A tryptophan on one of the strands of the target, a BrnT family toxin from Thalassospira, lay beneath both the CDR1 and CDR3 loops of the starting nanobody. All structures and effects described here are predictions from a structural model, plausible but not verified by measurement.

The target sequence was: MYEWDDSKNKLNAEKHGVAFEQMERFDWDTAFIIPDDRHTELRWFAIGFIGHRVYAVAFAERGDKVRIISLRKANKREQKRYSDVQT

The starting nanobody, numbered sequentially rather than by an antibody scheme, was: QVQLQESGGGVVGPGGSLRLACAFSGRTSGAGTEAWFRQTPGEERDFVAAIQWNNGITSYGDFVEGRFTITRDNAKNTVNLQMNFLKPEDTADYYCAALVIDDDGSPRIYWGQGTQVTVSS

That tryptophan, target W44, met binder T33, L99 and I109. CDR3 also covered target W28, F59 and V66, while CDR1 and CDR2 hydrogen-bonded to the backbone at target I33 and A31. This design was the initial lead, and each step was made on the current lead.

The first step, L99->M + P107->T + R108->E, altered CDR3. L99 had touched target I33, W44 and F59, P107 target Y2, W28 and V66, and R108 target D64. Predicted engagement waned sharply. The variant could not be placed reliably, but losing a rigid proline and setting an acid beside target D64 were plausible liabilities.

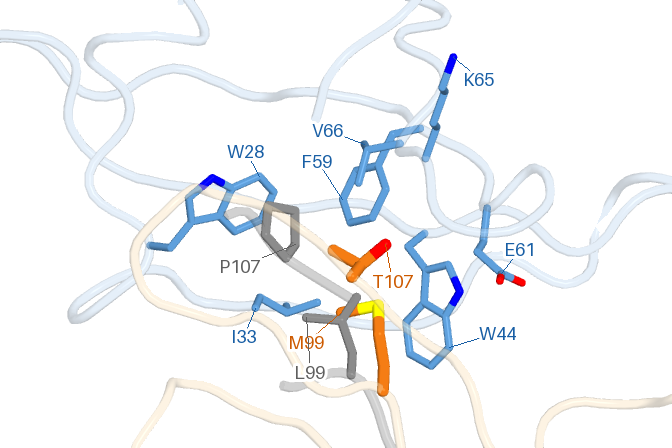
Binder P107->T + L99->M, with old side chains gray and new ones orange, among target residues in blue including W28, W44 and F59. Each close-up shows one of several predicted models, with close polar atoms joined by dashes; the text goes by what most predictions agree on, which may be fewer bonds.

In I101->F + I109->A, the first isoleucine had rested on target W28 and the second on target W44 and E61. The variant was predicted to engage less strongly than the current lead. Its pose was uncertain, leaving crowding by phenylalanine and lost packing at alanine as conjectures.

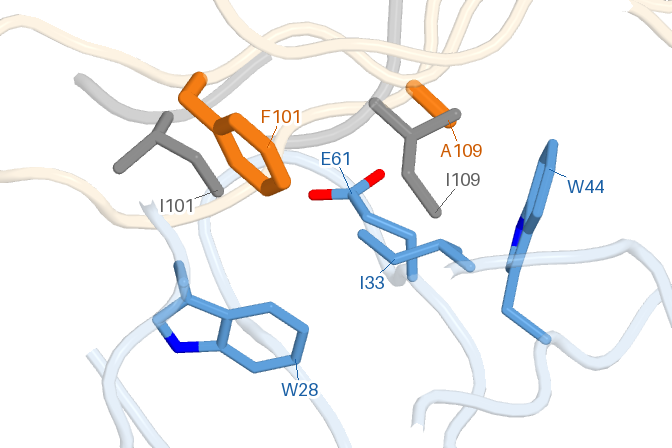
Binder I109->A + I101->F with target W28, I33, W44 and E61.

D104->Y + P107->E + R108->Y replaced an aspartate grazing target M1, the proline on target Y2, W28 and V66, and the arginine beside target D64. Computed binding was far weaker. No dependable pose emerged, although a charged glutamate would probably suit the proline's nonpolar surroundings poorly.

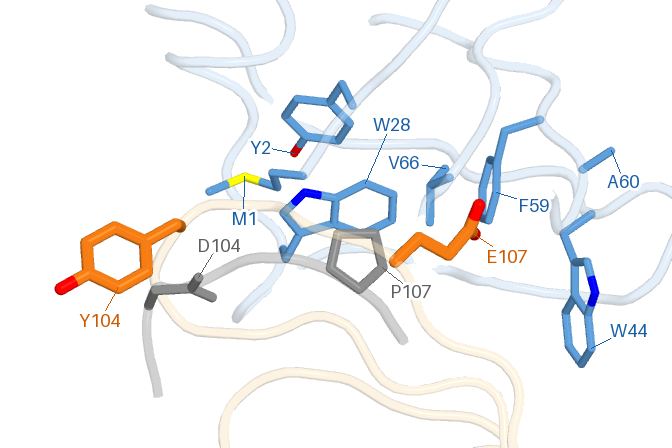
Binder P107->E + D104->Y, laid onto the earlier design's pose, with target M1, Y2, W28 and V66.

G32->N + S106->L changed a CDR1 glycine with no steady partner and a CDR3 serine touching target M1. When assessed, the variant was predicted to bind far more strongly, and it became the current lead. Binder N32 hydrogen-bonded to the backbone of target A31 and lay against target I33, while binder L106 covered target M1 and Y2. The pose shifted: binder P107 exchanged target Y2 for F59, and binder A31 left target D29. Either the new bond or the larger nonpolar contact could have supplied the gain.

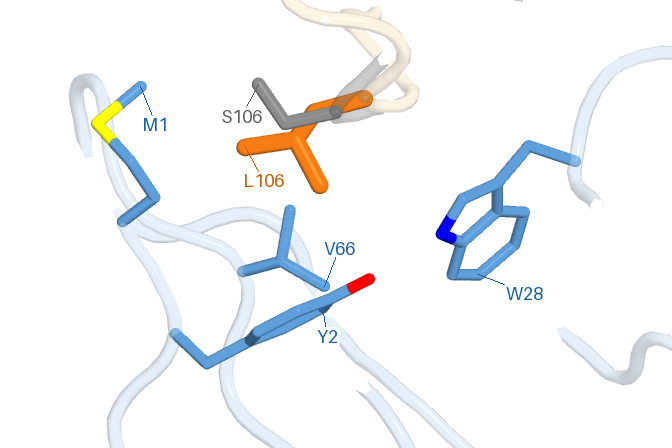
Binder S106->L with target M1, Y2, W28 and V66.

Q52->E + G105->T involved a CDR2 glutamine resting on target F32 and a CDR3 glycine skimming target W28. The variant was expected to bind less tightly than the current lead. Its contacts were unchanged and did not explain the loss, though a carboxylate near backbone carbonyls may have been unfavorable.

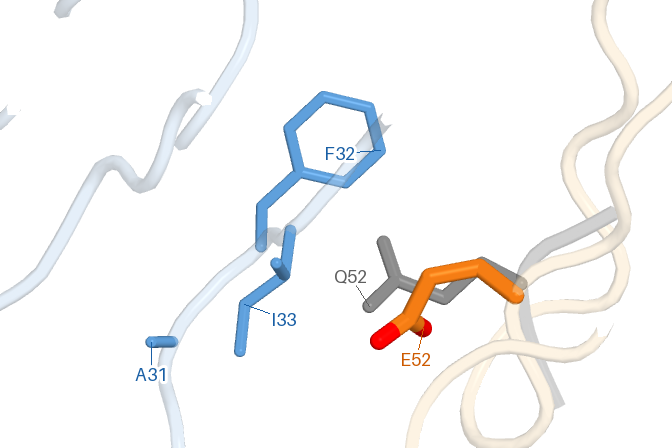
Binder Q52->E with target A31, F32 and I33.

N32->L + N55->K replaced the asparagine bonded to target A31 and another lightly touching target F32 and V85. Modelled engagement waned. Binder K55 lay on target V85 and bonded to T87, whereas binder L32 kept its contact with target I33 but lost the backbone bond. Leucine has no polar side-chain group, a lack that may have outweighed anything the lysine added.

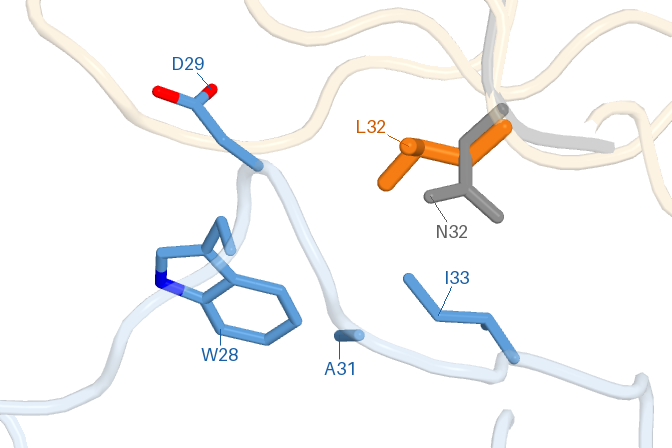
Binder N32->L with target W28, D29, A31 and I33.

Before S59->Y + L106->S, the CDR2 serine had brushed target I34 and R81, and the leucine had covered target M1 and Y2. The variant engaged less strongly in the model. Binder Y59 settled on target F32 and I34, but the restored S106 no longer reached target Y2. This was consistent with a useful role for leucine, without isolating it.

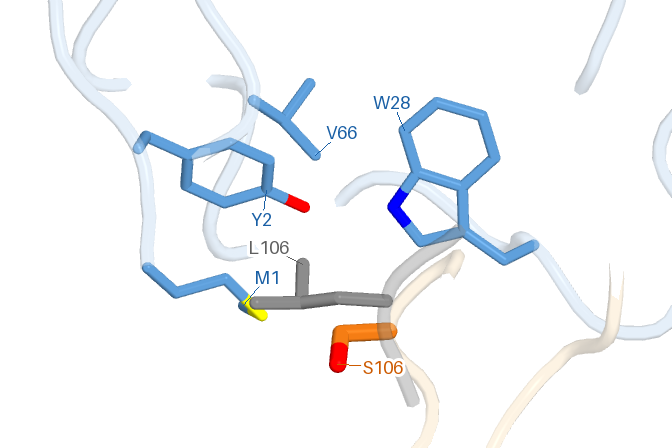
Binder L106->S with target M1, Y2, W28 and V66.

Q52->Y + L99->V enlarged the residue on target F32 and shortened the one on target I33, W44 and F59. This binder was predicted to bind more strongly, and both swaps were carried forward. Binder Y52 kept target F32 and bonded to the backbone of target A31, while binder N55 gained a bond to the backbone of target V85. These CDR2 gains apparently outweighed the contacts lost by binder V99 with target F59 and by binder L106 with target M1.

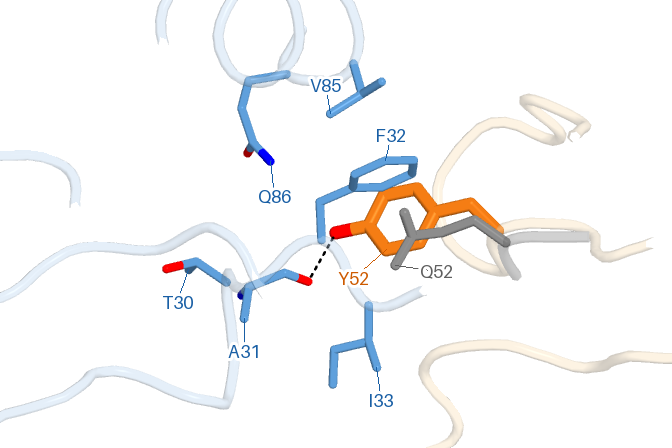
Binder Q52->Y with target A31, F32, V85 and Q86.

A50->D + I109->L replaced a CDR2 alanine that now only grazed target P35 and the CDR3 isoleucine on target W44 and E61. On assessment, predicted binding was far weaker than that of the current lead. Binder D50 pressed against target P35, binder L109 kept both of the isoleucine's partners, and binder V99 lost target I33. Burying a charge against a nonpolar proline ring was a likely cost, although leucine's different branching may also have disturbed the packing of CDR3.

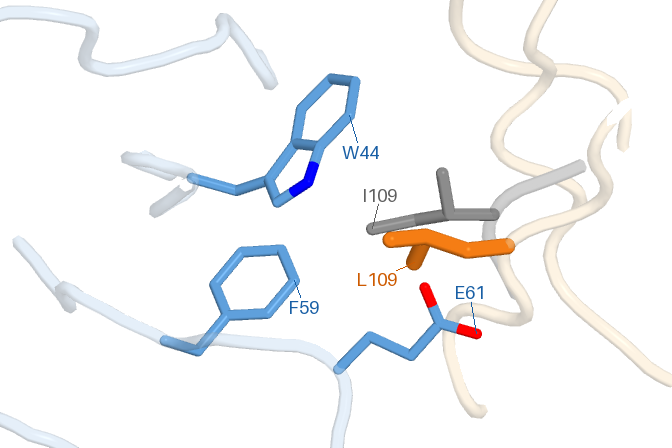
Binder I109->L with target W44, F59 and E61.

N54->R + N55->S + I57->A remodelled CDR2, where N54 had no regular partner and N55 and I57 both met target V85. Binding was computed to be tighter, making this the current lead. Binder R54 lay against target T30 and hydrogen-bonded to Q86, while binder S55 and A57 preserved the contacts with target V85. Binder Y52 now also touched target V85 and bonded to Q86 and the T30 backbone. Arginine's reach may have helped, as may smaller neighbors around the tyrosine.

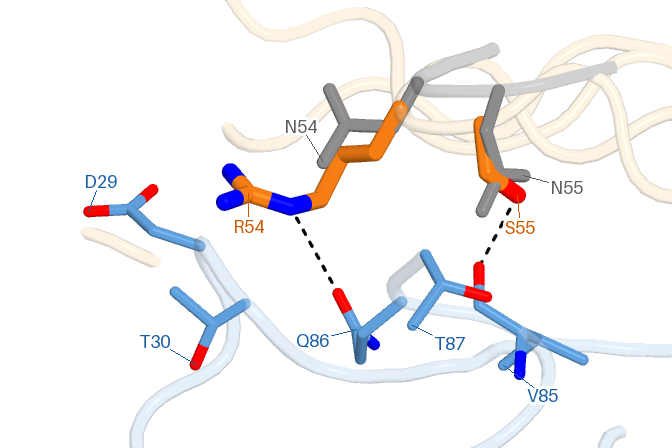
Binder N55->S + N54->R with target T30, V85 and Q86.

In T33->S + G105->A + R108->K, the threonine had hydrogen-bonded to the backbone of target I33, the glycine had skimmed target W28, and the arginine had bonded to the backbone of target D64. Predicted engagement waned. Both bonds disappeared, leaving binder S33 only in faint contact with target I33, and binder K108 with target E61 and D64. Binder A105 made no more of target W28 than glycine had. Conservative as these swaps were, the bonds seemed to depend on the exact side chain, perhaps because threonine's methyl group restricts its orientation and arginine offers a longer reach and more donors than lysine.

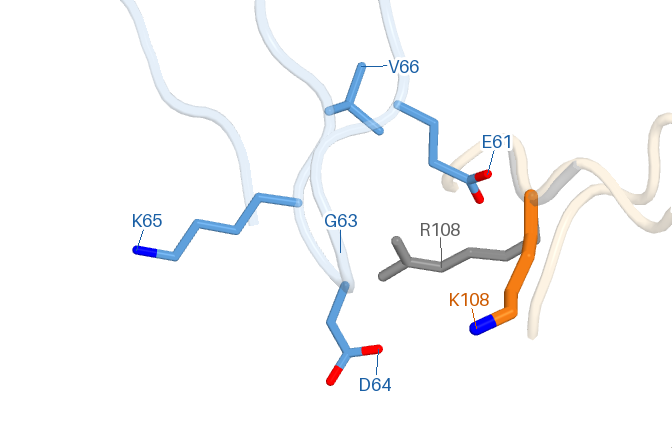
Binder R108->K with target E61, D64 and K65.

V99->L + I109->V changed two neighbors of target W44. V99 had also touched target I33, and I109 had lain against target E61 and bonded to it through its own backbone. The variant was predicted to engage about as strongly as the current lead, which was retained. Binder L99 regained target F59, while binder V109 kept its packing but lost the bond. The two effects may have cancelled, or both may have been small.

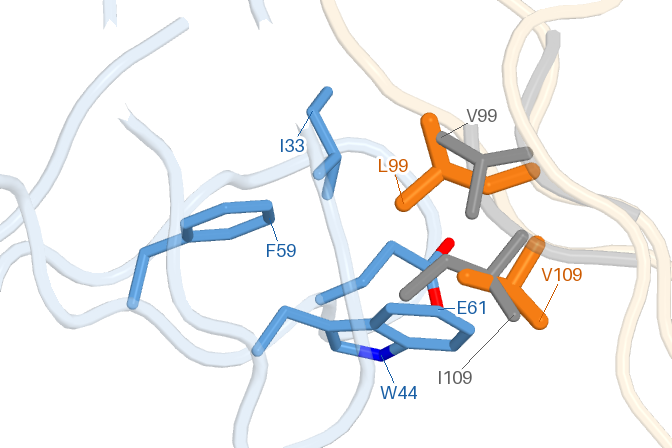
Binder V99->L + I109->V with target I33, W44, F59 and E61.

A31->V + I109->V paired a swap at a CDR1 alanine, which had no lasting contact, with the same shortening of the isoleucine on target W44 and E61. Computed binding was about equal to that of the current lead, and neither swap was kept. Binder V31 found no regular partner either, and binder V109 retained both the packing and, this time, the bond to target E61. Together with the preceding step, this suggested that valine, branched at the same carbon as isoleucine, was an adequate substitute at position 109.

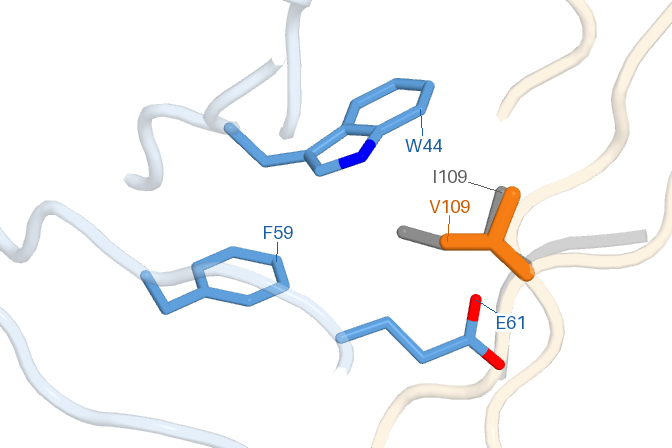
Binder I109->V with target W44, F59 and E61.

The next step was Y52->F + S55->R + L106->F. The tyrosine had lain among target A31, F32, V85 and Q86, bonding to Q86 and to the backbone of T30 and A31. The serine had bonded to the backbone of target V85, and the leucine had covered target M1 and Y2. The variant was expected to bind less strongly. Binder F52 kept most of the packing but none of the hydrogen bonds. Binder R55 bonded to the backbone of target D84 and rested on V85, and binder F106 met the same partners as leucine. Elsewhere, binder T33 and A50 gained packing on target I33 and P35, while binder E44 and A57 left target T40 and V85. The missing tyrosine hydroxyl was a plausible cause, though it was not tested alone.

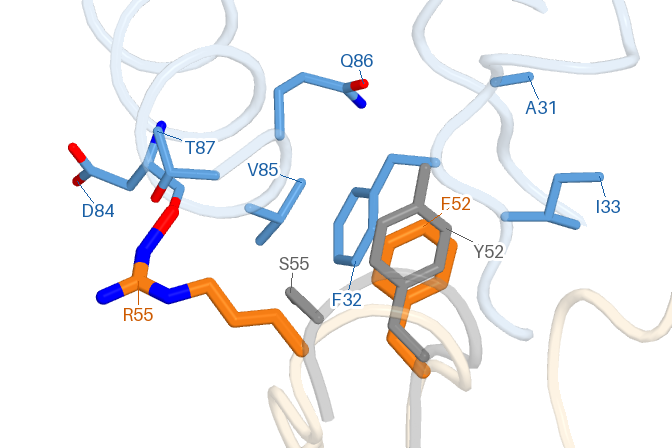
Binder Y52->F + S55->R with target A31, F32, D84, V85 and Q86.

A50->I + P107->V replaced the alanine at the edge of target P35 and the proline seated on target W28, F59 and V66. The variant was predicted to bind far less tightly than the current lead. Binder V107 kept the proline's partners and binder I50 lay against target I34 and P35. However, binder Y52 lost its bond to target T30 and its packing on Q86, and binder R54 also left target T30. Extra bulk at position 50 may have pushed CDR2 out of place, and CDR3 may have needed the proline ring to hold its shape.

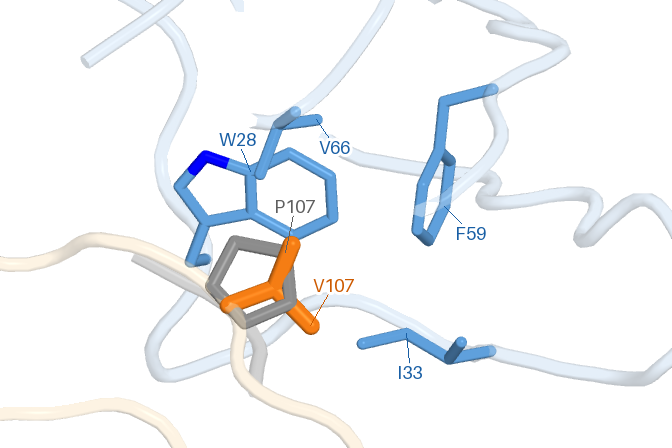
Binder P107->V with target W28, I33, F59 and V66.

Before R108->Y + I109->K, the arginine had bonded to the backbone of target D64 and the isoleucine had rested on target W44 and E61. Modelled engagement waned steeply. Binder Y108 merely brushed target E61 and D64, whereas binder K109 kept the isoleucine's contacts. Binder E44 and L106 lost target T40 and M1, although binder R54 gained a bond to the backbone of target D29. Losing the arginine's bond probably contributed, and a partly buried lysine may have cost more than the nearby glutamate could repay.

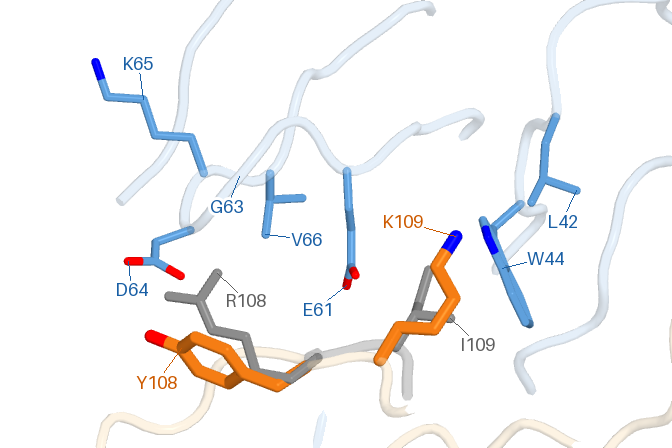
Binder I109->K + R108->Y with target W44, E61 and D64.

N32->T + T33->M changed the adjacent CDR1 residues that had hydrogen-bonded to the backbone of target A31 and I33. In the model, the variant engaged far less strongly than the current lead did. Binder T32 only grazed target I33, binder M33 lay on target W44, and neither bond survived. Binder Y52 also lost its bonds to target T30 and A31 and its packing on the latter, bonding to the backbone of target I33 instead. The original pair therefore seemed both to hold the target's backbone and to help position CDR2.

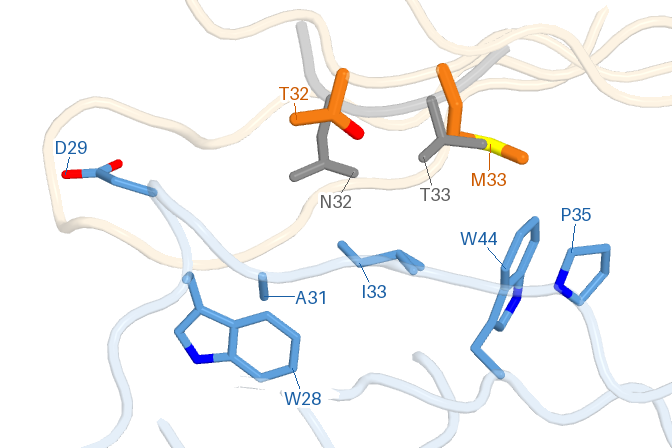
Binder N32->T + T33->M with target A31, I33, P35 and W44.

Y52->V + S55->N replaced the tyrosine that spanned target T30, A31, F32, V85 and Q86, and the serine bonded to the backbone of target V85. This binder was predicted to bind more weakly. Binder V52 reached only target F32, and binder N55 touched target V85 without bonding to it. Binder R54 gave up target Q86 for V85 and the D29 backbone, and binder E44 and A57 lost their contacts, while binder T33 gained packing on target I33. Since asparagine at 55 had made the backbone bond in an earlier lead containing Y52, removal of the tyrosine was the likelier source of the disruption.

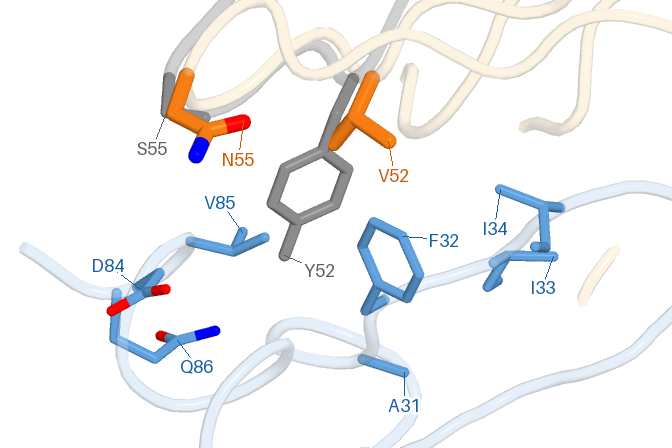
Binder Y52->V + S55->N with target A31, F32, V85 and Q86.

The best design overall was thus the lead established by N54->R + N55->S + I57->A, which also carried G32->N + S106->L and Q52->Y + L99->V. It was predicted to bind far more strongly than the starting nanobody, and its interface was modelled with confidence.

Its sequence was: QVQLQESGGGVVGPGGSLRLACAFSGRTSGANTEAWFRQTPGEERDFVAAIYWRSGATSYGDFVEGRFTITRDNAKNTVNLQMNFLKPEDTADYYCAAVVIDDDGLPRIYWGQGTQVTVSS

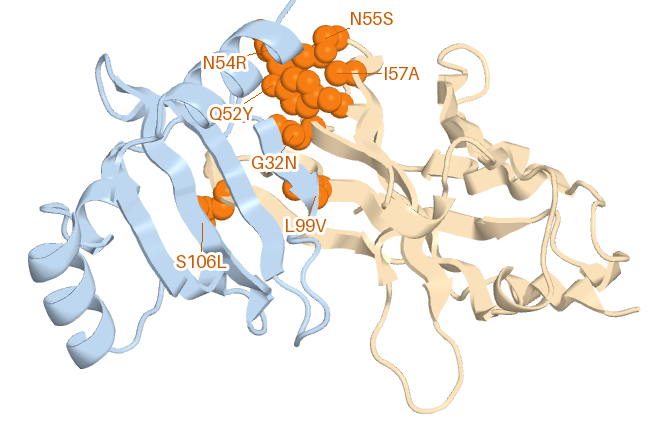
The whole final complex, with the target pale blue, the binder pale orange and the side chains that differ from the start as orange spheres.

Taken together, the predictions favored a binder that hydrogen-bonded to the target's backbone from T30 to I33 while covering the nonpolar surface around target W28, W44 and F59. The polar part was best served by asparagine at binder position 32, threonine at 33 and tyrosine at 52, whose ring and hydroxyl linked that stretch to target V85 and Q86 on a helix. Arginine at 54, with small residues at 55 and 57, was favored as a group. In CDR3, the preferred binder residues were isoleucine at 101 against target W28, leucine at 106 over target M1 and Y2, proline at 107 on target W28, F59 and V66, and arginine at 108 to reach the backbone of target D64. Target W44 was suited by medium aliphatic side chains, valine or leucine at binder 99 and isoleucine or valine at 109. Framework residues F37, F47 and W111 covered target P35 and L42 between them, but were never varied.

The predictions disfavored variants that put a larger or charged residue at binder position 50, replaced P107 or R108, placed lysine, alanine or leucine at 109, or gave up the hydrogen bonds made at 32, 33 and 52. Because every swap was made alongside others, these preferences remained inferences. The recurring pattern was that new packing did not rescue predicted binding when hydrogen bonds to the target's backbone were lost.